# Reshaping a minibinder against corrinoid adenosyltransferase

The target is corrinoid adenosyltransferase from Planctomycetota.

Target sequence: MSVTTKKGDAGQTDLLFGERIDKDDIRIEIFGCLDECSSHIGMARSQLKEKRVNDFLEAVQRELFVIGAEIATFESNFGQLKKRIDESYVKRIEELIIEFEKEKNYEECCFYLPGENLCSTTLDVARTVTRRLERRLVTFKKRHLLTNNHIIPYANRLSDLLFILSRRYETQSIKV

Starting binder: GLRSLLEGLPSDDPFYMIARPLMIYYLEEDDAEGDFDDSNFSPEDIDNIVSILKEFARNSPEAMARIEKYEASRQ

Structure prediction before any mutation:
Amino acid sequence: MSVTTKKGDAGQTDLLFGERIDKDDIRIEIFGCLDECSSHIGMARSQLKEKRVNDFLEAVQRELFVIGAEIATFESNFGQLKKRIDESYVKRIEELIIEFEKEKNYEECCFYLPGENLCSTTLDVARTVTRRLERRLVTFKKRHLLTNNHIIPYANRLSDLLFILSRRYETQSIKV
Amino acid sequence: GLRSLLEGLPSDDPFYMIARPLMIYYLEEDDAEGDFDDSNFSPEDIDNIVSILKEFARNSPEAMARIEKYEASRQ
Repeated sequence: MSVTTKKGDAGQTDLLFGERIDKDDIRIEIFGCLDECSSHIGMARSQLKEKRVNDFLEAVQRELFVIGAEIATFESNFGQLKKRIDESYVKRIEELIIEFEKEKNYEECCFYLPGENLCSTTLDVARTVTRRLERRLVTFKKRHLLTNNHIIPYANRLSDLLFILSRRYETQSIKV
Repeated sequence: GLRSLLEGLPSDDPFYMIARPLMIYYLEEDDAEGDFDDSNFSPEDIDNIVSILKEFARNSPEAMARIEKYEASRQ
């Protein structure tokens, strides 16, 4: 059941502020996920002593706004954007994942119970919100609204990094 | 300033949810205090913010009026 199958100018009808439109709902959900993820990362950062990781996560928070700006922008207006997520942003996260996997204190096949400390717990919440963000981005892509092939991989790698960091900052993990 | 675009809107208002992140995106890194005063943005960045928001507001007289009120106060 879709009332949008007959629209030739989806941009006009789908962006009526104050009215419910399915495409606008998905953008609003994405913005909410971006905001939640950034807020939880910020909470974790307020407790992080390791400057390099703190600075990296601050850059991630700024990159979440880069994603948000592109999601908010019609393709005809992409020329107004100063930057968009490209492959280099994804690779930067992948490089940190690889580095910290050499030092990992966890087993990939195991489930760990979060809650040991506030920093690791907030990083794990950010991970779960980032996974929800990824699902919403997949929906956005399936509706033919997302043209940037790097945003979903970015969110995917970010959730992996947040898992690794949540393990890194536990002093005594609870294995299940 | 640009803050007036958000005044009186709950944080779950669709216009608020689009406008606030867009403003943050254009905020210069040195101005990380998060103040949406026009002095924290280049005139070109303000023009880009307004242009993008007008596309969202095309079929909403209320949202468009809000943007136009800001533009009038900008002078």

Nothing here rests on measurement; every structure and every effect on binding is predicted.

## Around the target's Phe65, Phe74 and Gln80

Once Glu28→Met/Phe56→Gln is in the binder, predicted affinity is higher. Glu28, in the second helix, has no steady partner, whereas methionine lies against the target's Arg62 and Phe65. In the third helix, Phe56 touches target Phe17, Arg27 and Ala72; glutamine rests on Ala72 and Phe74 and hydrogen-bonds to the Ala72 backbone. The binder also shifts, so neither substitution can take sole credit. This candidate becomes the incumbent, the design on which further substitutions are made.

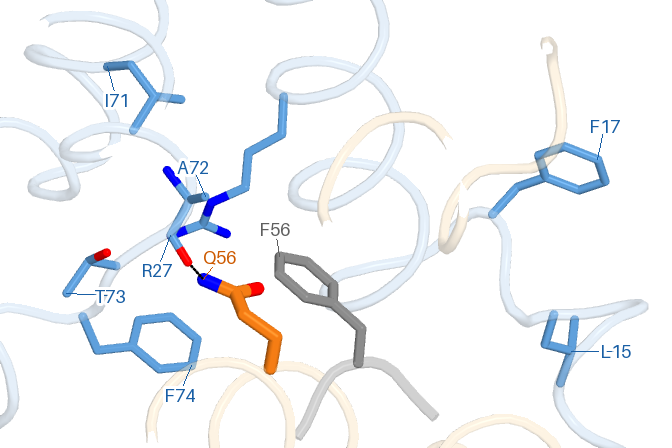
Phe56→Gln near target Phe17, Arg27, Ala72 and Phe74, with the old side chain gray, the new one orange and target residues blue. Throughout, dashed lines are the polar contacts of just the one model drawn; the description keeps to bonds found in a majority of the models.

The candidate containing Tyr26→Asn is predicted to bind more loosely than the incumbent. Tyrosine hydrogen-bonds from the second helix to the backbone of target Gln80. Asparagine, probably too short to span that gap, only grazes Lys82, and some packing on target Ile28 and Phe65 also disappears.

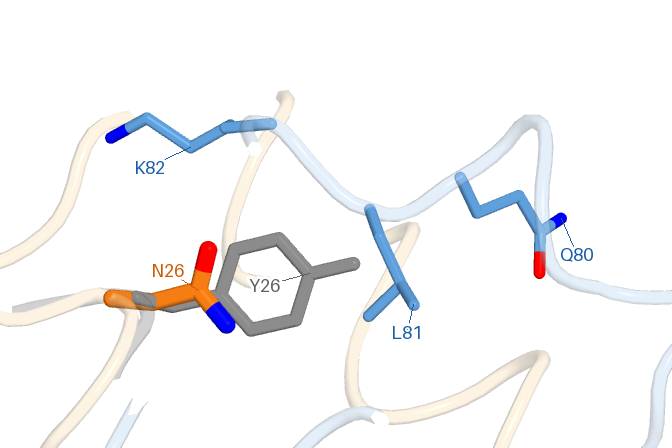
Tyr26→Asn beside target Gln80, Leu81 and Lys82.

Met28→Leu/Glu55→Tyr seems, in the model, to diminish affinity. Leucine keeps methionine's contact with target Phe65 but misses Arg62. Tyrosine, in the third helix, rests on target Phe74 as glutamate does, so its ring finds no new partner. Binder Pro14, Pro21 and Ile52 lose packing too, and either substitution could be responsible.

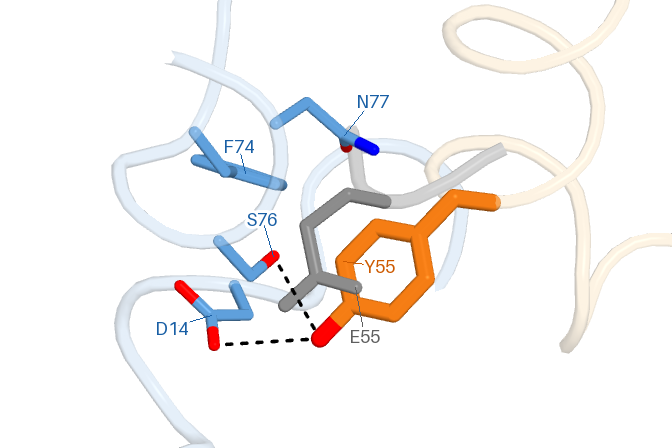
Glu55→Tyr near target Phe74, Ser76 and Asn77.

With Ile24→Met/Gln56→Phe in place, affinity is expected to be lower. Binder position 24 touches target Phe65 with either side chain. The restored Phe56 packs against target Arg27, Ala72 and Phe74 but loses glutamine's hydrogen bond to the Ala72 backbone. That is a plausible cost, though the pairing leaves it unproven.

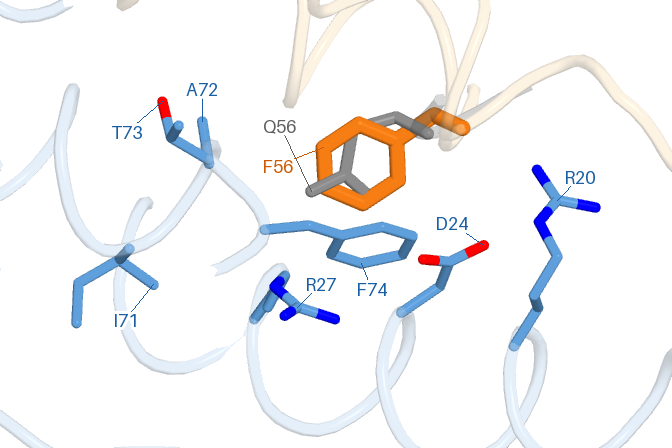
Gln56→Phe among target Arg27, Ala72 and Phe74.

## The face against the target's Ala69

The sequence containing Pro14→Tyr/Leu22→Gln is predicted to bind far more loosely, and no reliable bound arrangement emerges. In the incumbent's second helix, Pro14 meets target Ile28 and Leu22 covers Ala69. A bulky ring may crowd the first spot, or a polar amide may suit the second poorly.

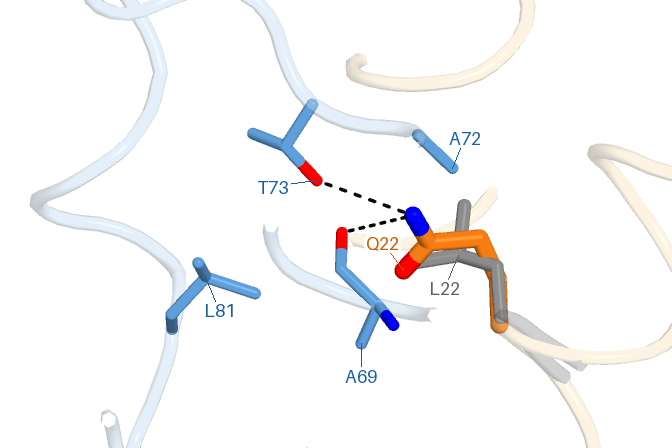
Leu22→Gln near target Ala69, Ala72, Thr73 and Leu81.

Tyr25→Gly/Asn59→Phe appears to reduce computed affinity. Tyr25 lies across target Val66, Ala69, Leu81 and Lys83 and hydrogen-bonds to the backbone of Lys82 and Lys83. Glycine merely brushes Phe65 and Ala69, and the binder moves, forming new salt bridges elsewhere. Binder loop position 59 has no lasting contact before or after, so losing tyrosine is the likelier cause.

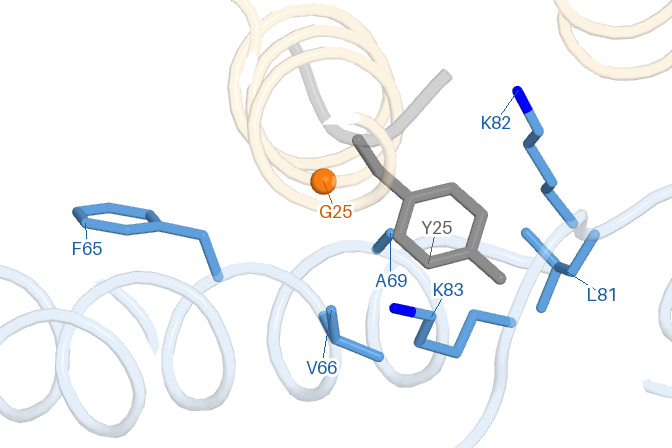
Tyr25→Gly beside target Val66, Ala69, Leu81, Lys82 and Lys83.

## The target's Lys82 and Phe74 loops

Once Glu29→Lys/Asp30→Ser is introduced, predicted affinity is much lower, and the complex cannot be modelled with confidence. In the incumbent, these second-helix acids form salt bridges, Glu29 with target Lys83 and Asp30 with Lys82. Removing both while placing a positive charge beside two lysines plausibly turns attraction into repulsion.

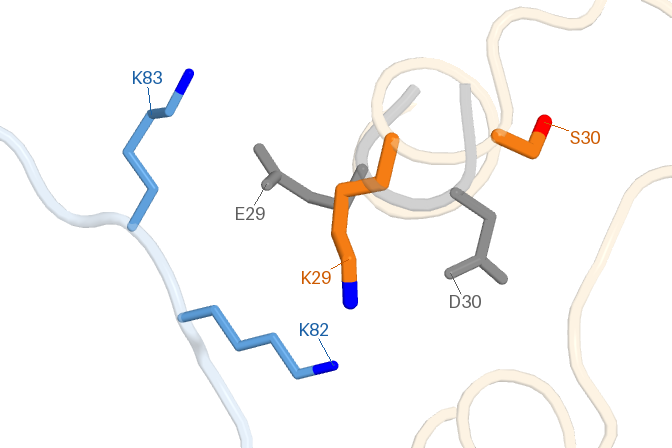
Glu29→Lys/Asp30→Ser opposite target Lys82 and Lys83.

The candidate with Ile52→His/Glu55→Met is also expected to bind far more loosely, again without a trustworthy placement. From the third helix, Ile52 nestles against target Thr73, Asn77 and Gln80, while Glu55 rests on Phe74. Histidine's flat, polar ring may fit isoleucine's space badly, but the two effects cannot be separated.

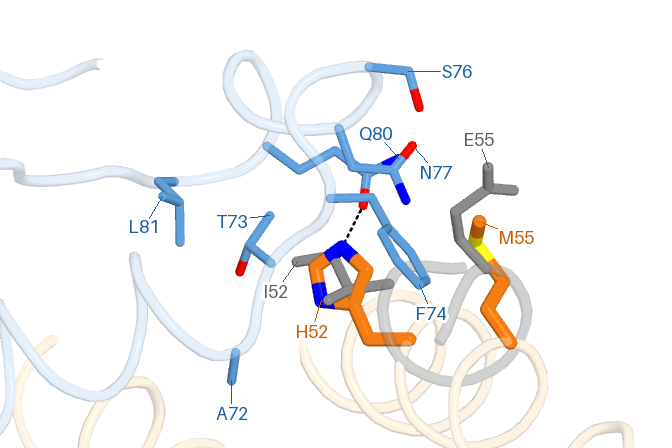
Ile52→His/Glu55→Met near target Thr73, Phe74, Asn77 and Gln80.

Glu29→Phe seems to enhance modelled affinity. Phenylalanine gives up the salt bridge to target Lys83 but still packs against both Lys82 and Lys83, and binder Tyr26 gains contact with Lys82. Lysine carries its charge on a long hydrocarbon stem, and covering those stems may be worth more here than one ion pair. This candidate becomes the incumbent.

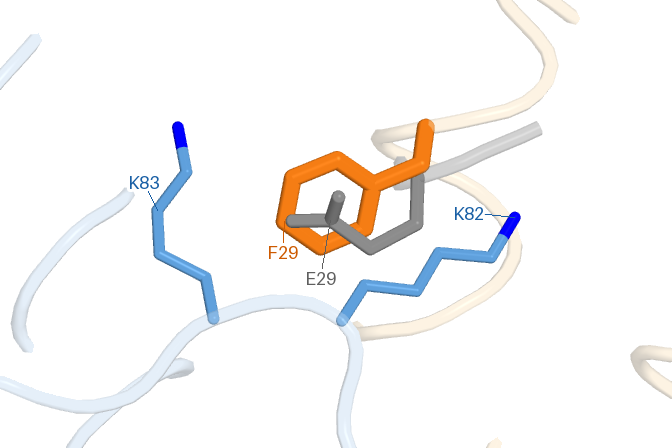
Glu29→Phe against target Lys82 and Lys83.

With Gln56→Glu added, computed affinity is lower. Glutamate forms a salt bridge with target Arg27 and stays on Phe74, but loses packing on Phe17 and Ala72, along with the Ala72 backbone hydrogen bond. An amide can donate a hydrogen bond to a backbone carbonyl, whereas a carboxylate cannot. Phenylalanine cannot either, which suggests that this position favors a donor.

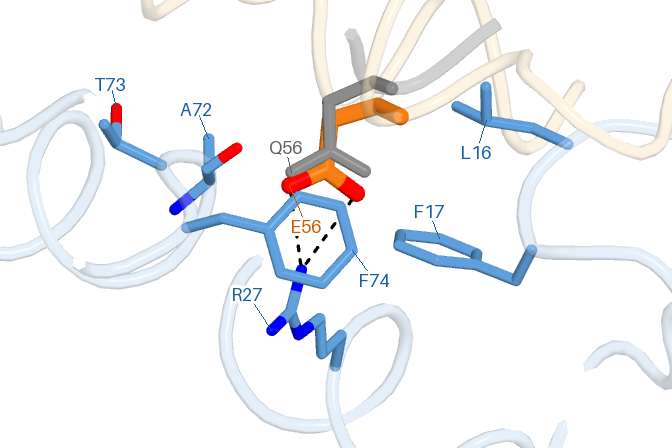
Gln56→Glu among target Phe17, Arg27, Ala72 and Phe74.

## Along the binder's second helix

The sequence containing Met17→Gln/Pro21→Ile is predicted to bind more tightly. Binder Gln17 keeps methionine's contact with target Ile28 and adds Phe31. Pro21 touches target Phe65, whereas isoleucine settles against Phe31, Gly68 and Ala69. It may fill the space over those small residues better, and it also removes a proline from a helix, though neither substitution is tested alone. Both pass into the new incumbent.

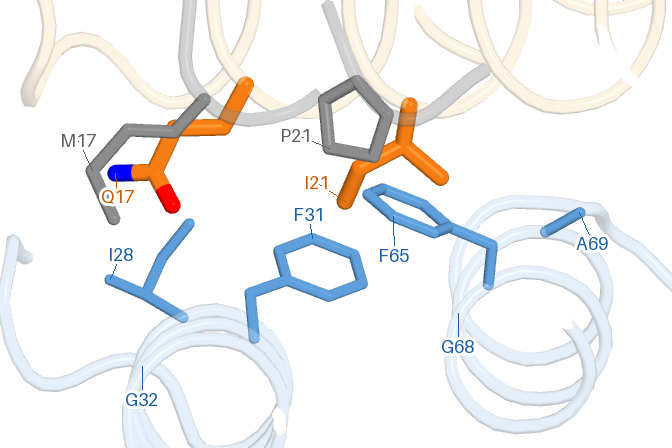
Met17→Gln/Pro21→Ile near target Ile28, Phe31, Phe65, Gly68 and Ala69.

Met28→Leu/Phe29→Met appears to enhance predicted affinity. Leu28 preserves the contacts with target Arg62 and Phe65. Met29 stays on target Lys82 and Lys83 and also reaches Val66, perhaps because it bends where a ring cannot. Leucine's earlier setback alongside Tyr55 therefore does not rule it out here. This candidate becomes the incumbent.

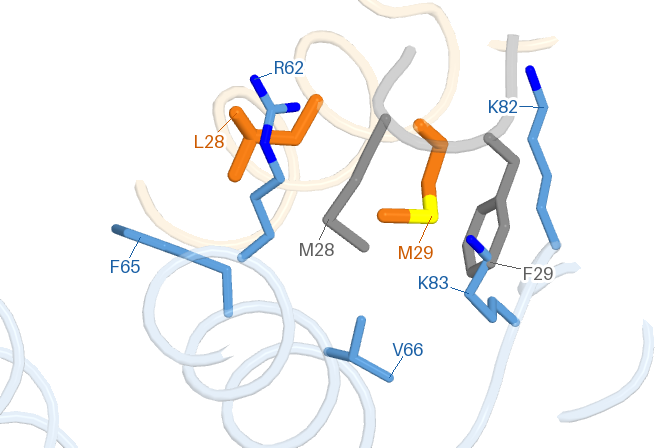
Met28→Leu/Phe29→Met against target Arg62, Phe65, Val66, Lys82 and Lys83.

Once Tyr25→Asp is in the sequence, affinity is expected to be much lower. Aspartate touches target Phe65 and Ala69 and hydrogen-bonds to the Val66 backbone, but loses tyrosine's reach to Leu81 and the backbone of Lys82 and Lys83. Like glycine, it seems too short for the job, and it also brings a charge to a nonpolar surface.

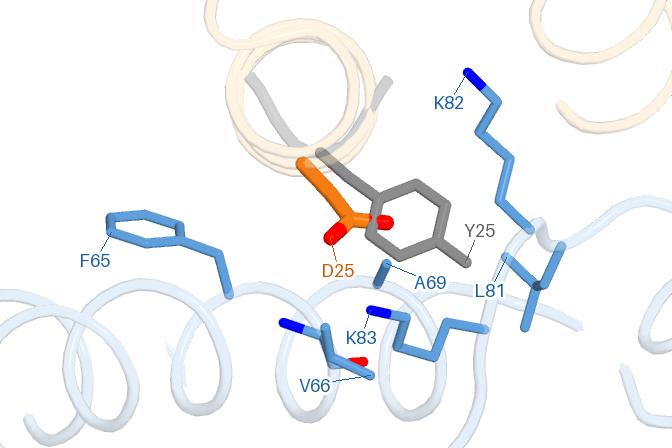
Tyr25→Asp near target Phe65, Val66, Ala69 and Leu81.

The candidate containing Phe15→Ile/Met29→Tyr is predicted to bind far more loosely. Phe15 packs against target Leu16 and Phe17, while isoleucine finds no stable partner, and binder Pro14 loses Phe17 as well. Tyr29 keeps both target lysines but misses Val66. Since a ring at position 29 is tolerated earlier, Phe15 may be the greater loss, though this pair cannot establish that.

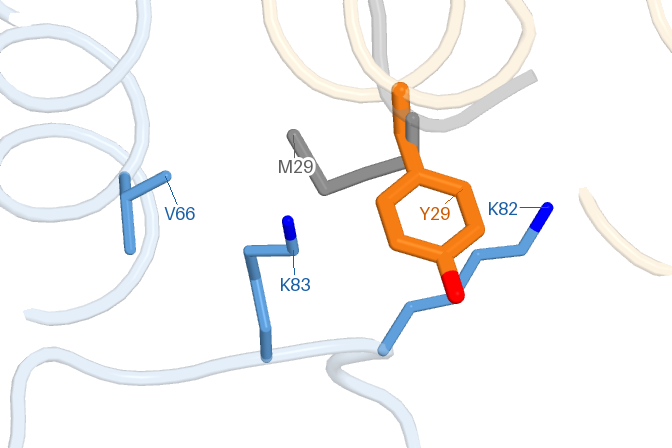
Met29→Tyr beside target Val66, Lys82 and Lys83.

Ile21→Trp seems to diminish computed affinity. Tryptophan retains isoleucine's contacts with target Phe31 and Gly68 and adds Leu34 and Phe65. The contacts alone do not explain the decline; the large ring may simply fit awkwardly between the helices.

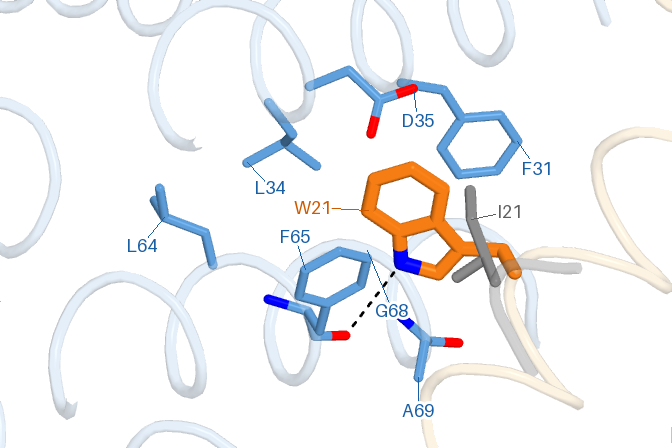
Ile21→Trp among target Phe31, Leu34, Phe65 and Gly68.

## The interface as a whole

The best design carries Met17→Gln/Pro21→Ile/Glu28→Leu/Glu29→Met/Phe56→Gln. Its predicted binding is far better than the starting binder's, and its interface is modelled with confidence.

Final binder: GLRSLLEGLPSDDPFYQIARILMIYYLLMDDAEGDFDDSNFSPEDIDNIVSILKEQARNSPEAMARIEKYEASRQ

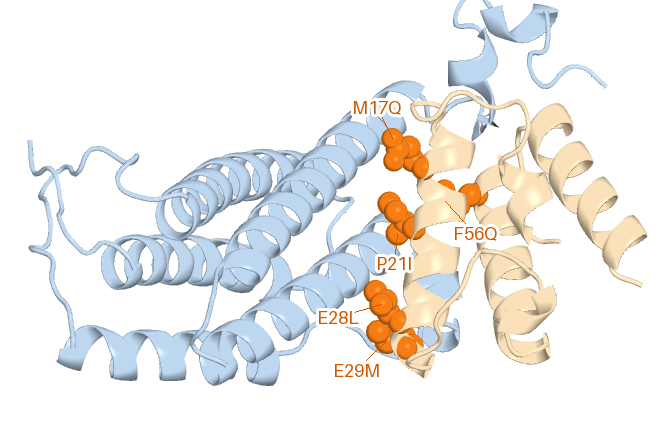
The whole final complex, with the target pale blue, the binder pale orange and side chains that differ from the start as orange spheres.

The predictions favor a largely nonpolar second helix laid across the target's Phe17, Phe31, Phe65 and Ala69. Along it, the binder does best with medium-sized nonpolar side chains: isoleucine at 21, leucine at 28 and methionine at 29, with Gln17 alongside.

They also favor hydrogen bonds to the target's backbone, each supported by a single substitution. Binder Tyr25 reaches Lys82 and Lys83, Tyr26 reaches Gln80, and Gln56 reaches Ala72. Keeping binder Pro14, Phe15, Leu22, Asp30 and Ile52 looks prudent, although each is changed only as part of a pair.

The predictions disfavor short replacements for either tyrosine, tryptophan at binder position 21, glutamate at 56, and stripping both acids opposite the target's Lys82 and Lys83 while adding a positive charge. On this surface, an extra salt bridge or a larger side chain is not enough by itself to improve predicted binding.